The target is a bacterial DUF7147 domain-containing protein.

Target sequence: MTQRFIKLGDGYGDVYELITLVESMPERVHQLLAFHTIKNDEEKTSIAAVFNPTEKGNFQPIYICLEGIPKPEGNTSNVRYDAFKELSEQINKPIIELVVPPSDTYHELELYYQQLIAVLRLNHIIRS

Starting nanobody (VHH), numbered sequentially along the chain: QVQLVESGGGLVQAGGSLRLSCAASGSISIVLSMGWYRQAPGKQRELVAAIMDNGGLLYGDFVKGRFTISRGNAKNTVYLQMNSLSVEDTAVYYCAAFIETDSGRDRRYWGQGTQVTVSS

Folding the sequences together gives this model.
Amino acid sequence: MTQRFIKLGDGYGDVYELITLVESMPERVHQLLAFHTIKNDEEKTSIAAVFNPTEKGNFQPIYICLEGIPKPEGNTSNVRYDAFKELSEQINKPIIELVVPPSDTYHELELYYQQLIAVLRLNHIIRS
Amino acid sequence: QVQLVESGGGLVQAGGSLRLSCAASGSISIVLSMGWYRQAPGKQRELVAAIMDNGGLLYGDFVKGRFTISRGNAKNTVYLQMNSLSVEDTAVYYCAAFIETDSGRDRRYWGQGTQVTVSS
Repeated sequence: MTQRFIKLGDGYGDVYELITLVESMPERVHQLLAFHTIKNDEEKTSIAAVFNPTEKGNFQPIYICLEGIPKPEGNTSNVRYDAFKELSEQINKPIIELVVPPSDTYHELELYYQQLIAVLRLNHIIRS
Repeated sequence: QVQLVESGGGLVQAGGSLRLSCAASGSISIVLSMGWYRQAPGKQRELVAAIMDNGGLLYGDFVKGRFTISRGNAKNTVYLQMNSLSVEDTAVYYCAAFIETDSGRDRRYWGQGTQVTVSS
């Protein structure tokens, strides 16, 4: 089975698109993910949703809002991450959180996604 | 303060149509998304349709082309055209939006809901 990341734009405004996508088909969601990183001394978080494999069984889509949630300012929590946590509670799927290198560690985004897939497989979150 | 106000619900015969409206008002900087959810008795709330700030559209699987979401010129208003209604569409329909206020805070807001009842 092949996992495939599908990026929802360049991040910040696309958090709500990811949340709404999950809400459109919550029964098809396998797992919610958060990838925490430090980029230029700033914390950044990617949020993602792993959907069930296609009916043909050929691949498993992972929709991602790449590094679109900045670190909290002043109030200890980020309202966009809080919306993702509310989604987690609403669909009764926990968020699995991982610390990962930032995406600019790789010059090709596909290499970064292959690294994330390897980490997810190593941690038994997704299957080969 | 932000308010969402729905209108257009009611009783309709199966096969009929309804048009729902929702207007957002208050201290709004950006409407990040706006759309419709529904909840029937004993069931979980589910997305019906949403329109994103970038114009992207999402529909719940059960819609199957019967409903169309559209946005008003001011972008603080959305409409839901509901065609080919069946008894399974009977629910309270809630307007919902992610909105950034003038103070720069963003969160989800909900309307009070409007009843749609489809009789056979």

All structures and binding outcomes here come from prediction, and none has been measured.

## Candidate 1: F98E

The swap F98E, in the binder's CDR3, is predicted to destabilize the complex severely. In the starting design, F98 rests against the target's helical residues Y16, I19 and A83, whereas the glutamate variant has no reliable docked position. A charged side chain probably suits this largely nonpolar patch poorly. The starting design remains the incumbent, the best design so far.

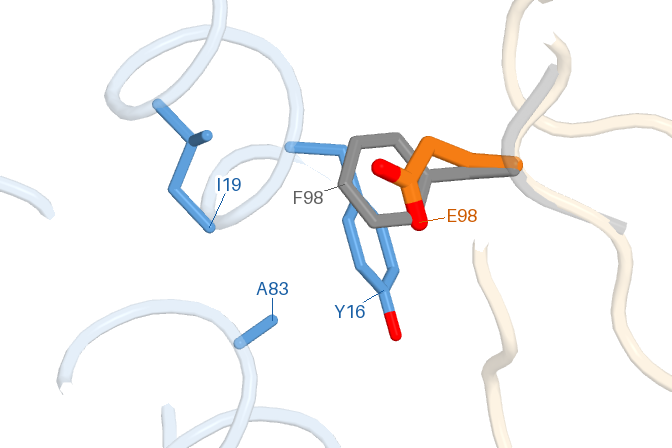
F98E overlaid on the incumbent's pose near target Y16, I19 and A83, with the old side chain gray, the new one orange and target residues blue. Each close-up shows one of several predicted models, with close polar atoms joined by dashes; the description keeps to bonds found in a majority of the models.

## Candidate 2: R108L

With R108L, also in CDR3, predicted affinity falls sharply. R108 forms a salt bridge with target E23, which an uncharged leucine cannot reproduce. Losing that attraction may be why this variant cannot be placed on the target with confidence. The incumbent keeps its arginine.

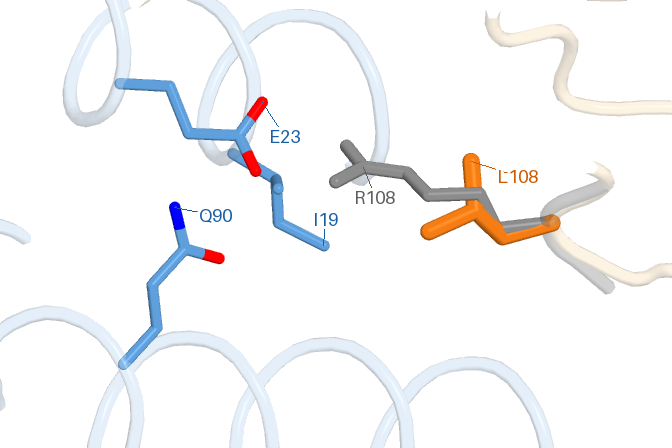
R108L overlaid on the incumbent's pose, with target I19, E23 and Q90.

## Candidate 3: F98M

Predicted binding is greatly reduced by F98M, and the swap is dropped. Methionine is hydrophobic, like the phenylalanine that meets target Y16, I19 and A83, yet no dependable complex emerges. Hydrophobicity alone therefore seems insufficient, and the flat, rigid ring may matter.

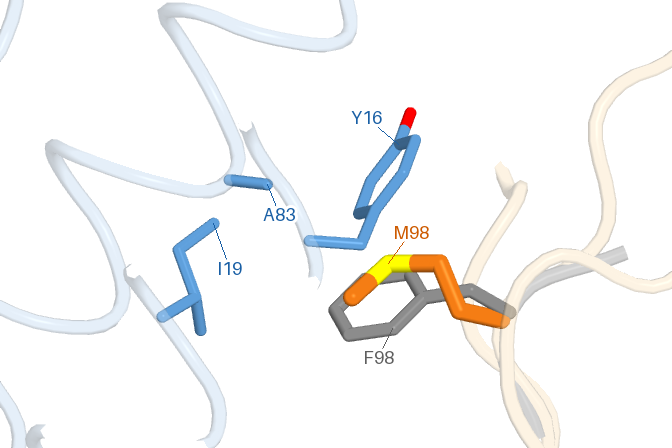
F98M overlaid on the incumbent's pose, with target Y16, I19 and A83.

## Candidate 4: D106W

The CDR3 swap D106W lowers predicted affinity and is not kept. D106 lies against target Y16, hydrogen-bonds to it and forms a salt bridge with target R80. Tryptophan removes the charge and adds bulk, and either could be responsible, since the variant's placement is too uncertain to tell.

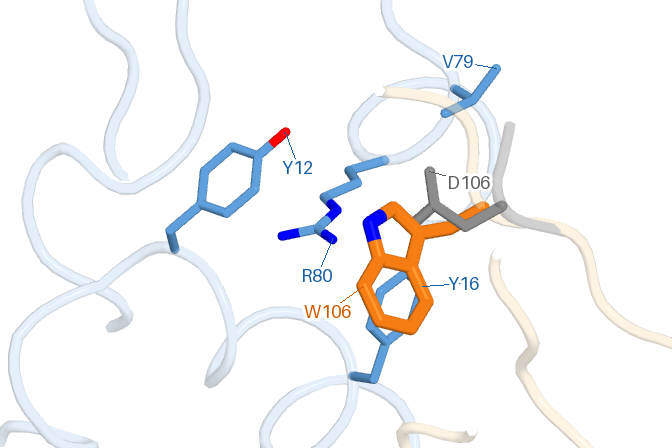
D106W overlaid on the incumbent's pose, with target Y12, Y16, V79 and R80.

## Candidate 5: D106S

D106S is predicted to destabilize the complex strongly, so aspartate stays. Serine is small and can hydrogen-bond, but it offers target R80 no countercharge, and the binding geometry is again unresolved. When both a large and a small neutral residue fall short, the missing carboxylate is the likeliest common cause.

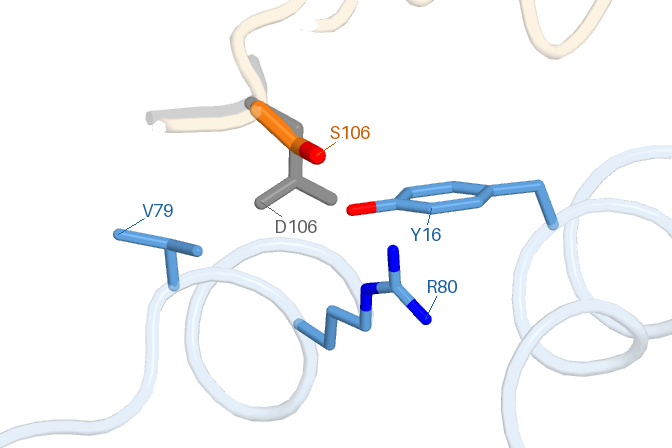
D106S overlaid on the incumbent's pose, with target Y16, V79 and R80.

## Candidate 6: N54D

In CDR2, N54D brings a steep fall in predicted affinity, and the incumbent stands. N54 only grazes target E17, yet the variant has no trustworthy pose. Aspartate has nearly the shape of asparagine, which points to its charge: it probably repels E17.

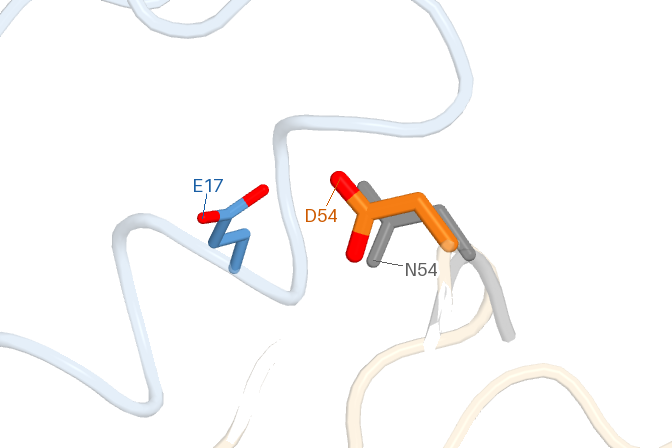
N54D overlaid on the incumbent's pose, with target E17.

## Candidate 7: G56N

With G56N, also in CDR2, predicted affinity rises sharply. G56 makes no consistent contact with the target, whereas N56 hydrogen-bonds to target E17. A neutral amide can donate to a carboxylate without charge repulsion, and this gain apparently outweighs the accompanying loss of contact between binder F98 and target I19. This candidate becomes the incumbent.

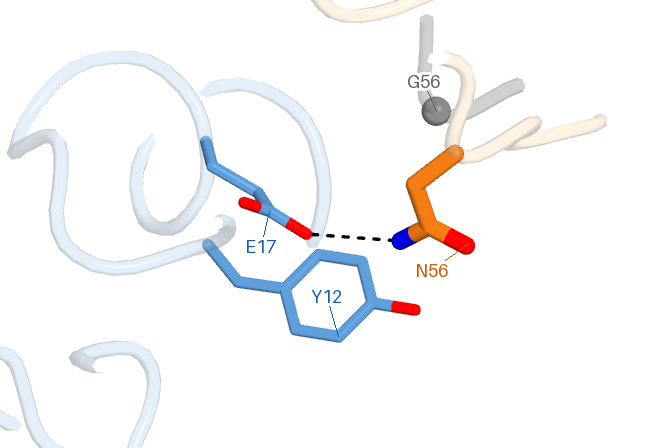
G56N with target Y12 and E17.

## Candidate 8: F98Y

F98Y is predicted to stabilize the complex and is carried forward with G56N. Both rings lie against target Y16, which fits the preference for an aromatic residue suggested by the glutamate and methionine swaps. Contacts at position 98 do not explain why tyrosine does better, although binder N56 now also packs against target E17, which may contribute.

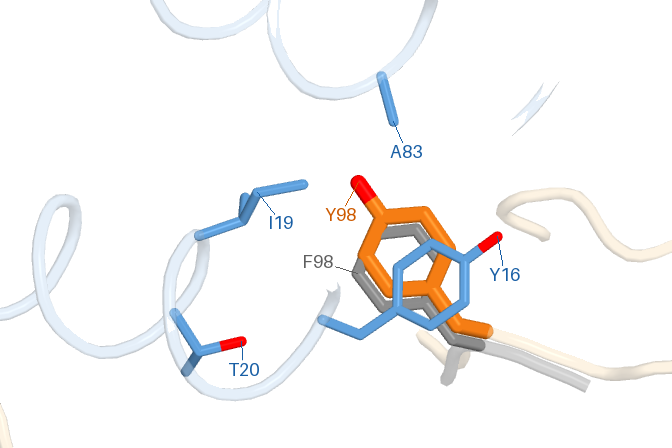
F98Y with target Y16, I19, T20 and A83.

## Candidate 9: R108Y

Predicted binding is greatly reduced by R108Y, which is set aside. The incumbent's R108 still pairs with target E23, while the variant yields no convincing complex. Tyrosine could in principle hydrogen-bond to glutamate, but that seems a poor substitute for a positive charge.

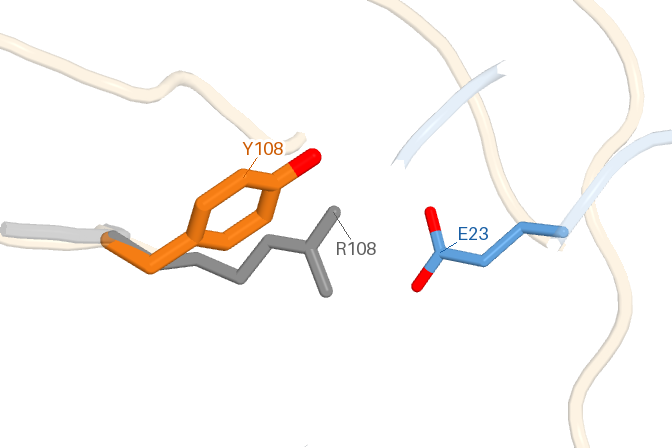
R108Y overlaid on the incumbent's pose, with target E23.

## Candidate 10: R108A

R108A is predicted to destabilize the complex severely, and arginine is retained. Alanine cannot bridge to target E23, and the binder's placement becomes uncertain. So small a residue is unlikely to clash, making the lost salt bridge the simplest explanation for leucine, tyrosine and alanine alike.

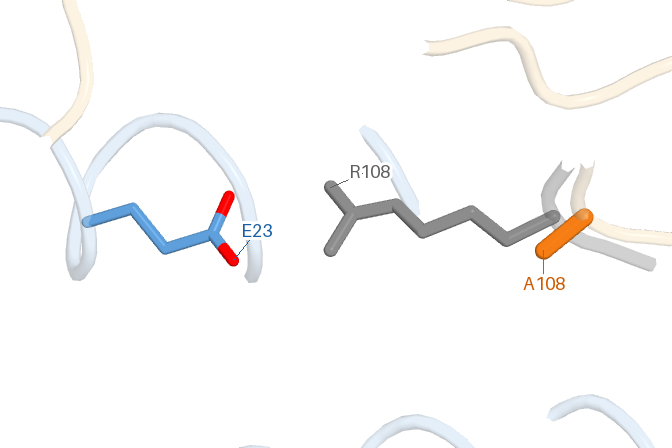
R108A overlaid on the incumbent's pose, with target E23.

## Candidate 11: D106E

D106E leaves predicted binding essentially unchanged. Like the incumbent's aspartate, glutamate hydrogen-bonds to target Y16, touches target Y16 and V79, and forms a salt bridge with target R80. Set beside tryptophan and serine, this suggests that the acidic group matters more than the exact length of the side chain. With no clear gain, D106 stays.

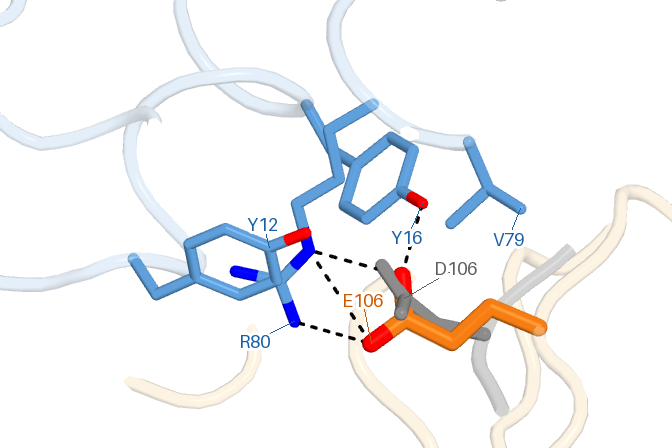
D106E with target Y12, Y16, V79 and R80.

## Candidate 12: L32Q

Predicted affinity falls with the CDR1 swap L32Q, and leucine is kept. Both side chains sit against target Y16, so the contacts alone do not account for the difference. Plausibly a nonpolar leucine is a better partner for the ring than an amide, which is costly to withdraw from water.

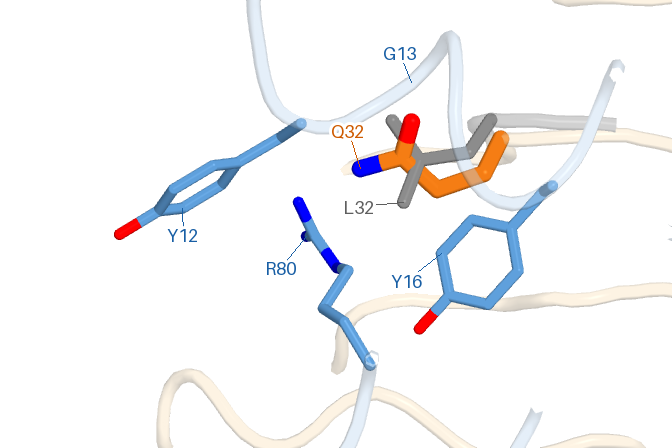
L32Q with target Y12, G13, Y16 and R80.

## Candidate 13: A50Y

A50Y, in CDR2, greatly reduces predicted binding and is dropped. Alanine only brushes target T20, while tyrosine packs against it, but binder L47 and M52 both lose their contact with T20. Around target E17, binder N56 loses its hydrogen bond, N54 gains side-chain and backbone hydrogen bonds, and D53 brings a like charge close. The bulky ring seems to displace its neighbors, at a cost the new contacts do not repay.

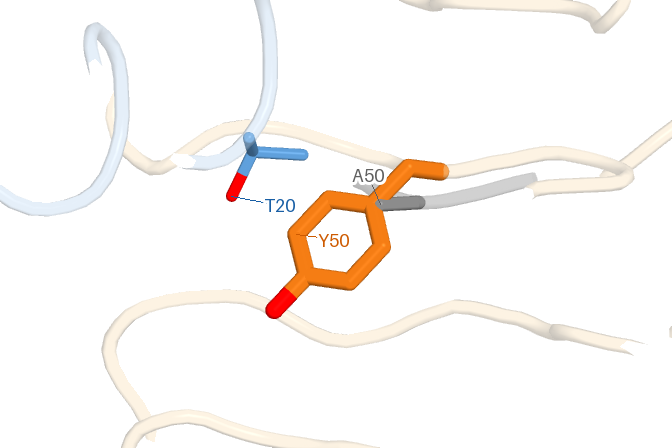
A50Y with target T20.

## Candidate 14: L58Y

Predicted binding is improved by the CDR2 swap L58Y, which joins the incumbent. Tyrosine preserves leucine's contacts with target T20 and L21, and also reaches target E17, lying against it and forming a hydrogen bond. Elsewhere, binder N54 gains a hydrogen bond to E17, while binder L47 loses touch with T20. The benefit probably comes from adding donors around the glutamate while keeping nonpolar contact at position 58.

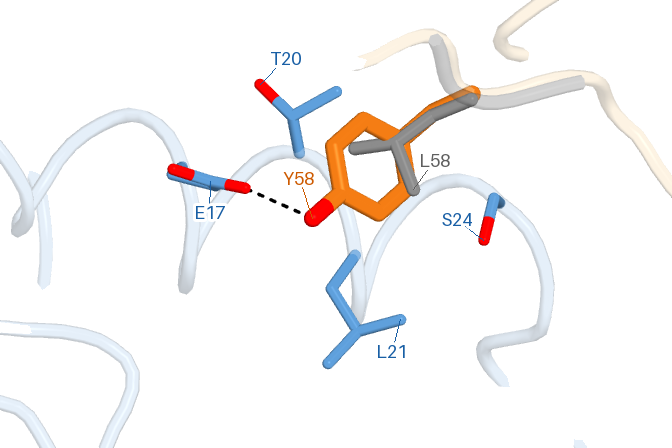
L58Y with target E17, T20, L21 and S24.

## Candidate 15: R105T

With R105T, in CDR3, predicted affinity holds about level. Neither arginine nor threonine makes a lasting contact with the target, which probably explains why this charge is dispensable when that of R108 is not. The swap is not carried forward.

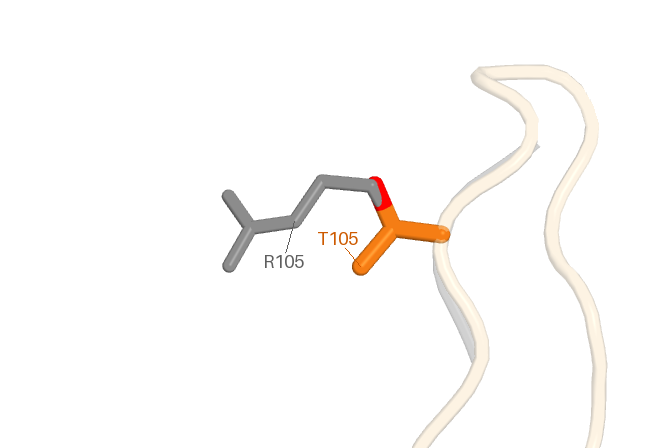
R105T, with no target residue near enough to draw.

## What the target wants from a binder

The best design overall is candidate 14, which carries G56N, L58Y and F98Y. Its predicted binding is greatly improved over the start, and its interface is modelled with confidence.

Final sequence: QVQLVESGGGLVQAGGSLRLSCAASGSISIVLSMGWYRQAPGKQRELVAAIMDNGNLYYGDFVKGRFTISRGNAKNTVYLQMNSLSVEDTAVYYCAAYIETDSGRDRRYWGQGTQVTVSS

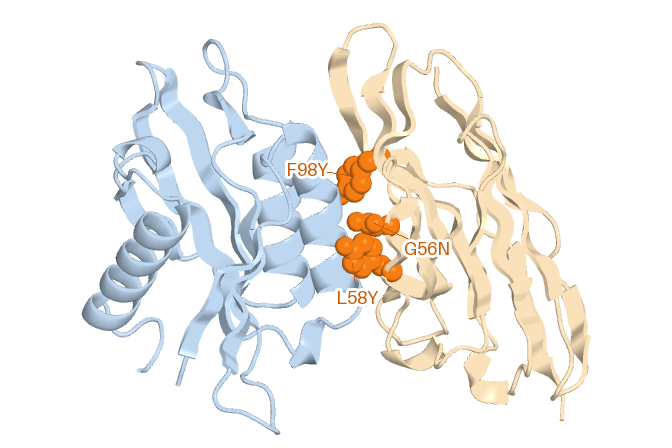
The whole final complex, with the target pale blue, the binder pale orange and the side chains that differ from the start as orange spheres.

The predictions favor a binder that follows the target's helical surface from Y16 to S24 and matches its chemistry at each point. Around target Y16, they favor an aromatic residue at binder position 98, tyrosine over phenylalanine, together with a nonpolar leucine at 32 and an acid at 106. Aspartate and glutamate serve about equally there. In the final model D106 keeps its hydrogen bond to Y16, although the salt bridge to target R80 is no longer seen.

Target E17 is best met by neutral hydrogen-bond donors, here binder N54, N56 and Y58, with M52 and Y58 also covering target T20. Target E23 calls for a positive partner, the arginine at 108. The binder's framework adds contacts through Y37 and L47 to E23, and through L47 and the D61 backbone to target S24, though these positions, like M52, are untested.

The predictions disfavor a negative charge at binder position 54 or 98, loss of the ring at 98, neutral replacements at 106 or 108, and a polar amide at 32. They also favor keeping position 50 small, since a large ring there gains a contact at its neighbors' expense.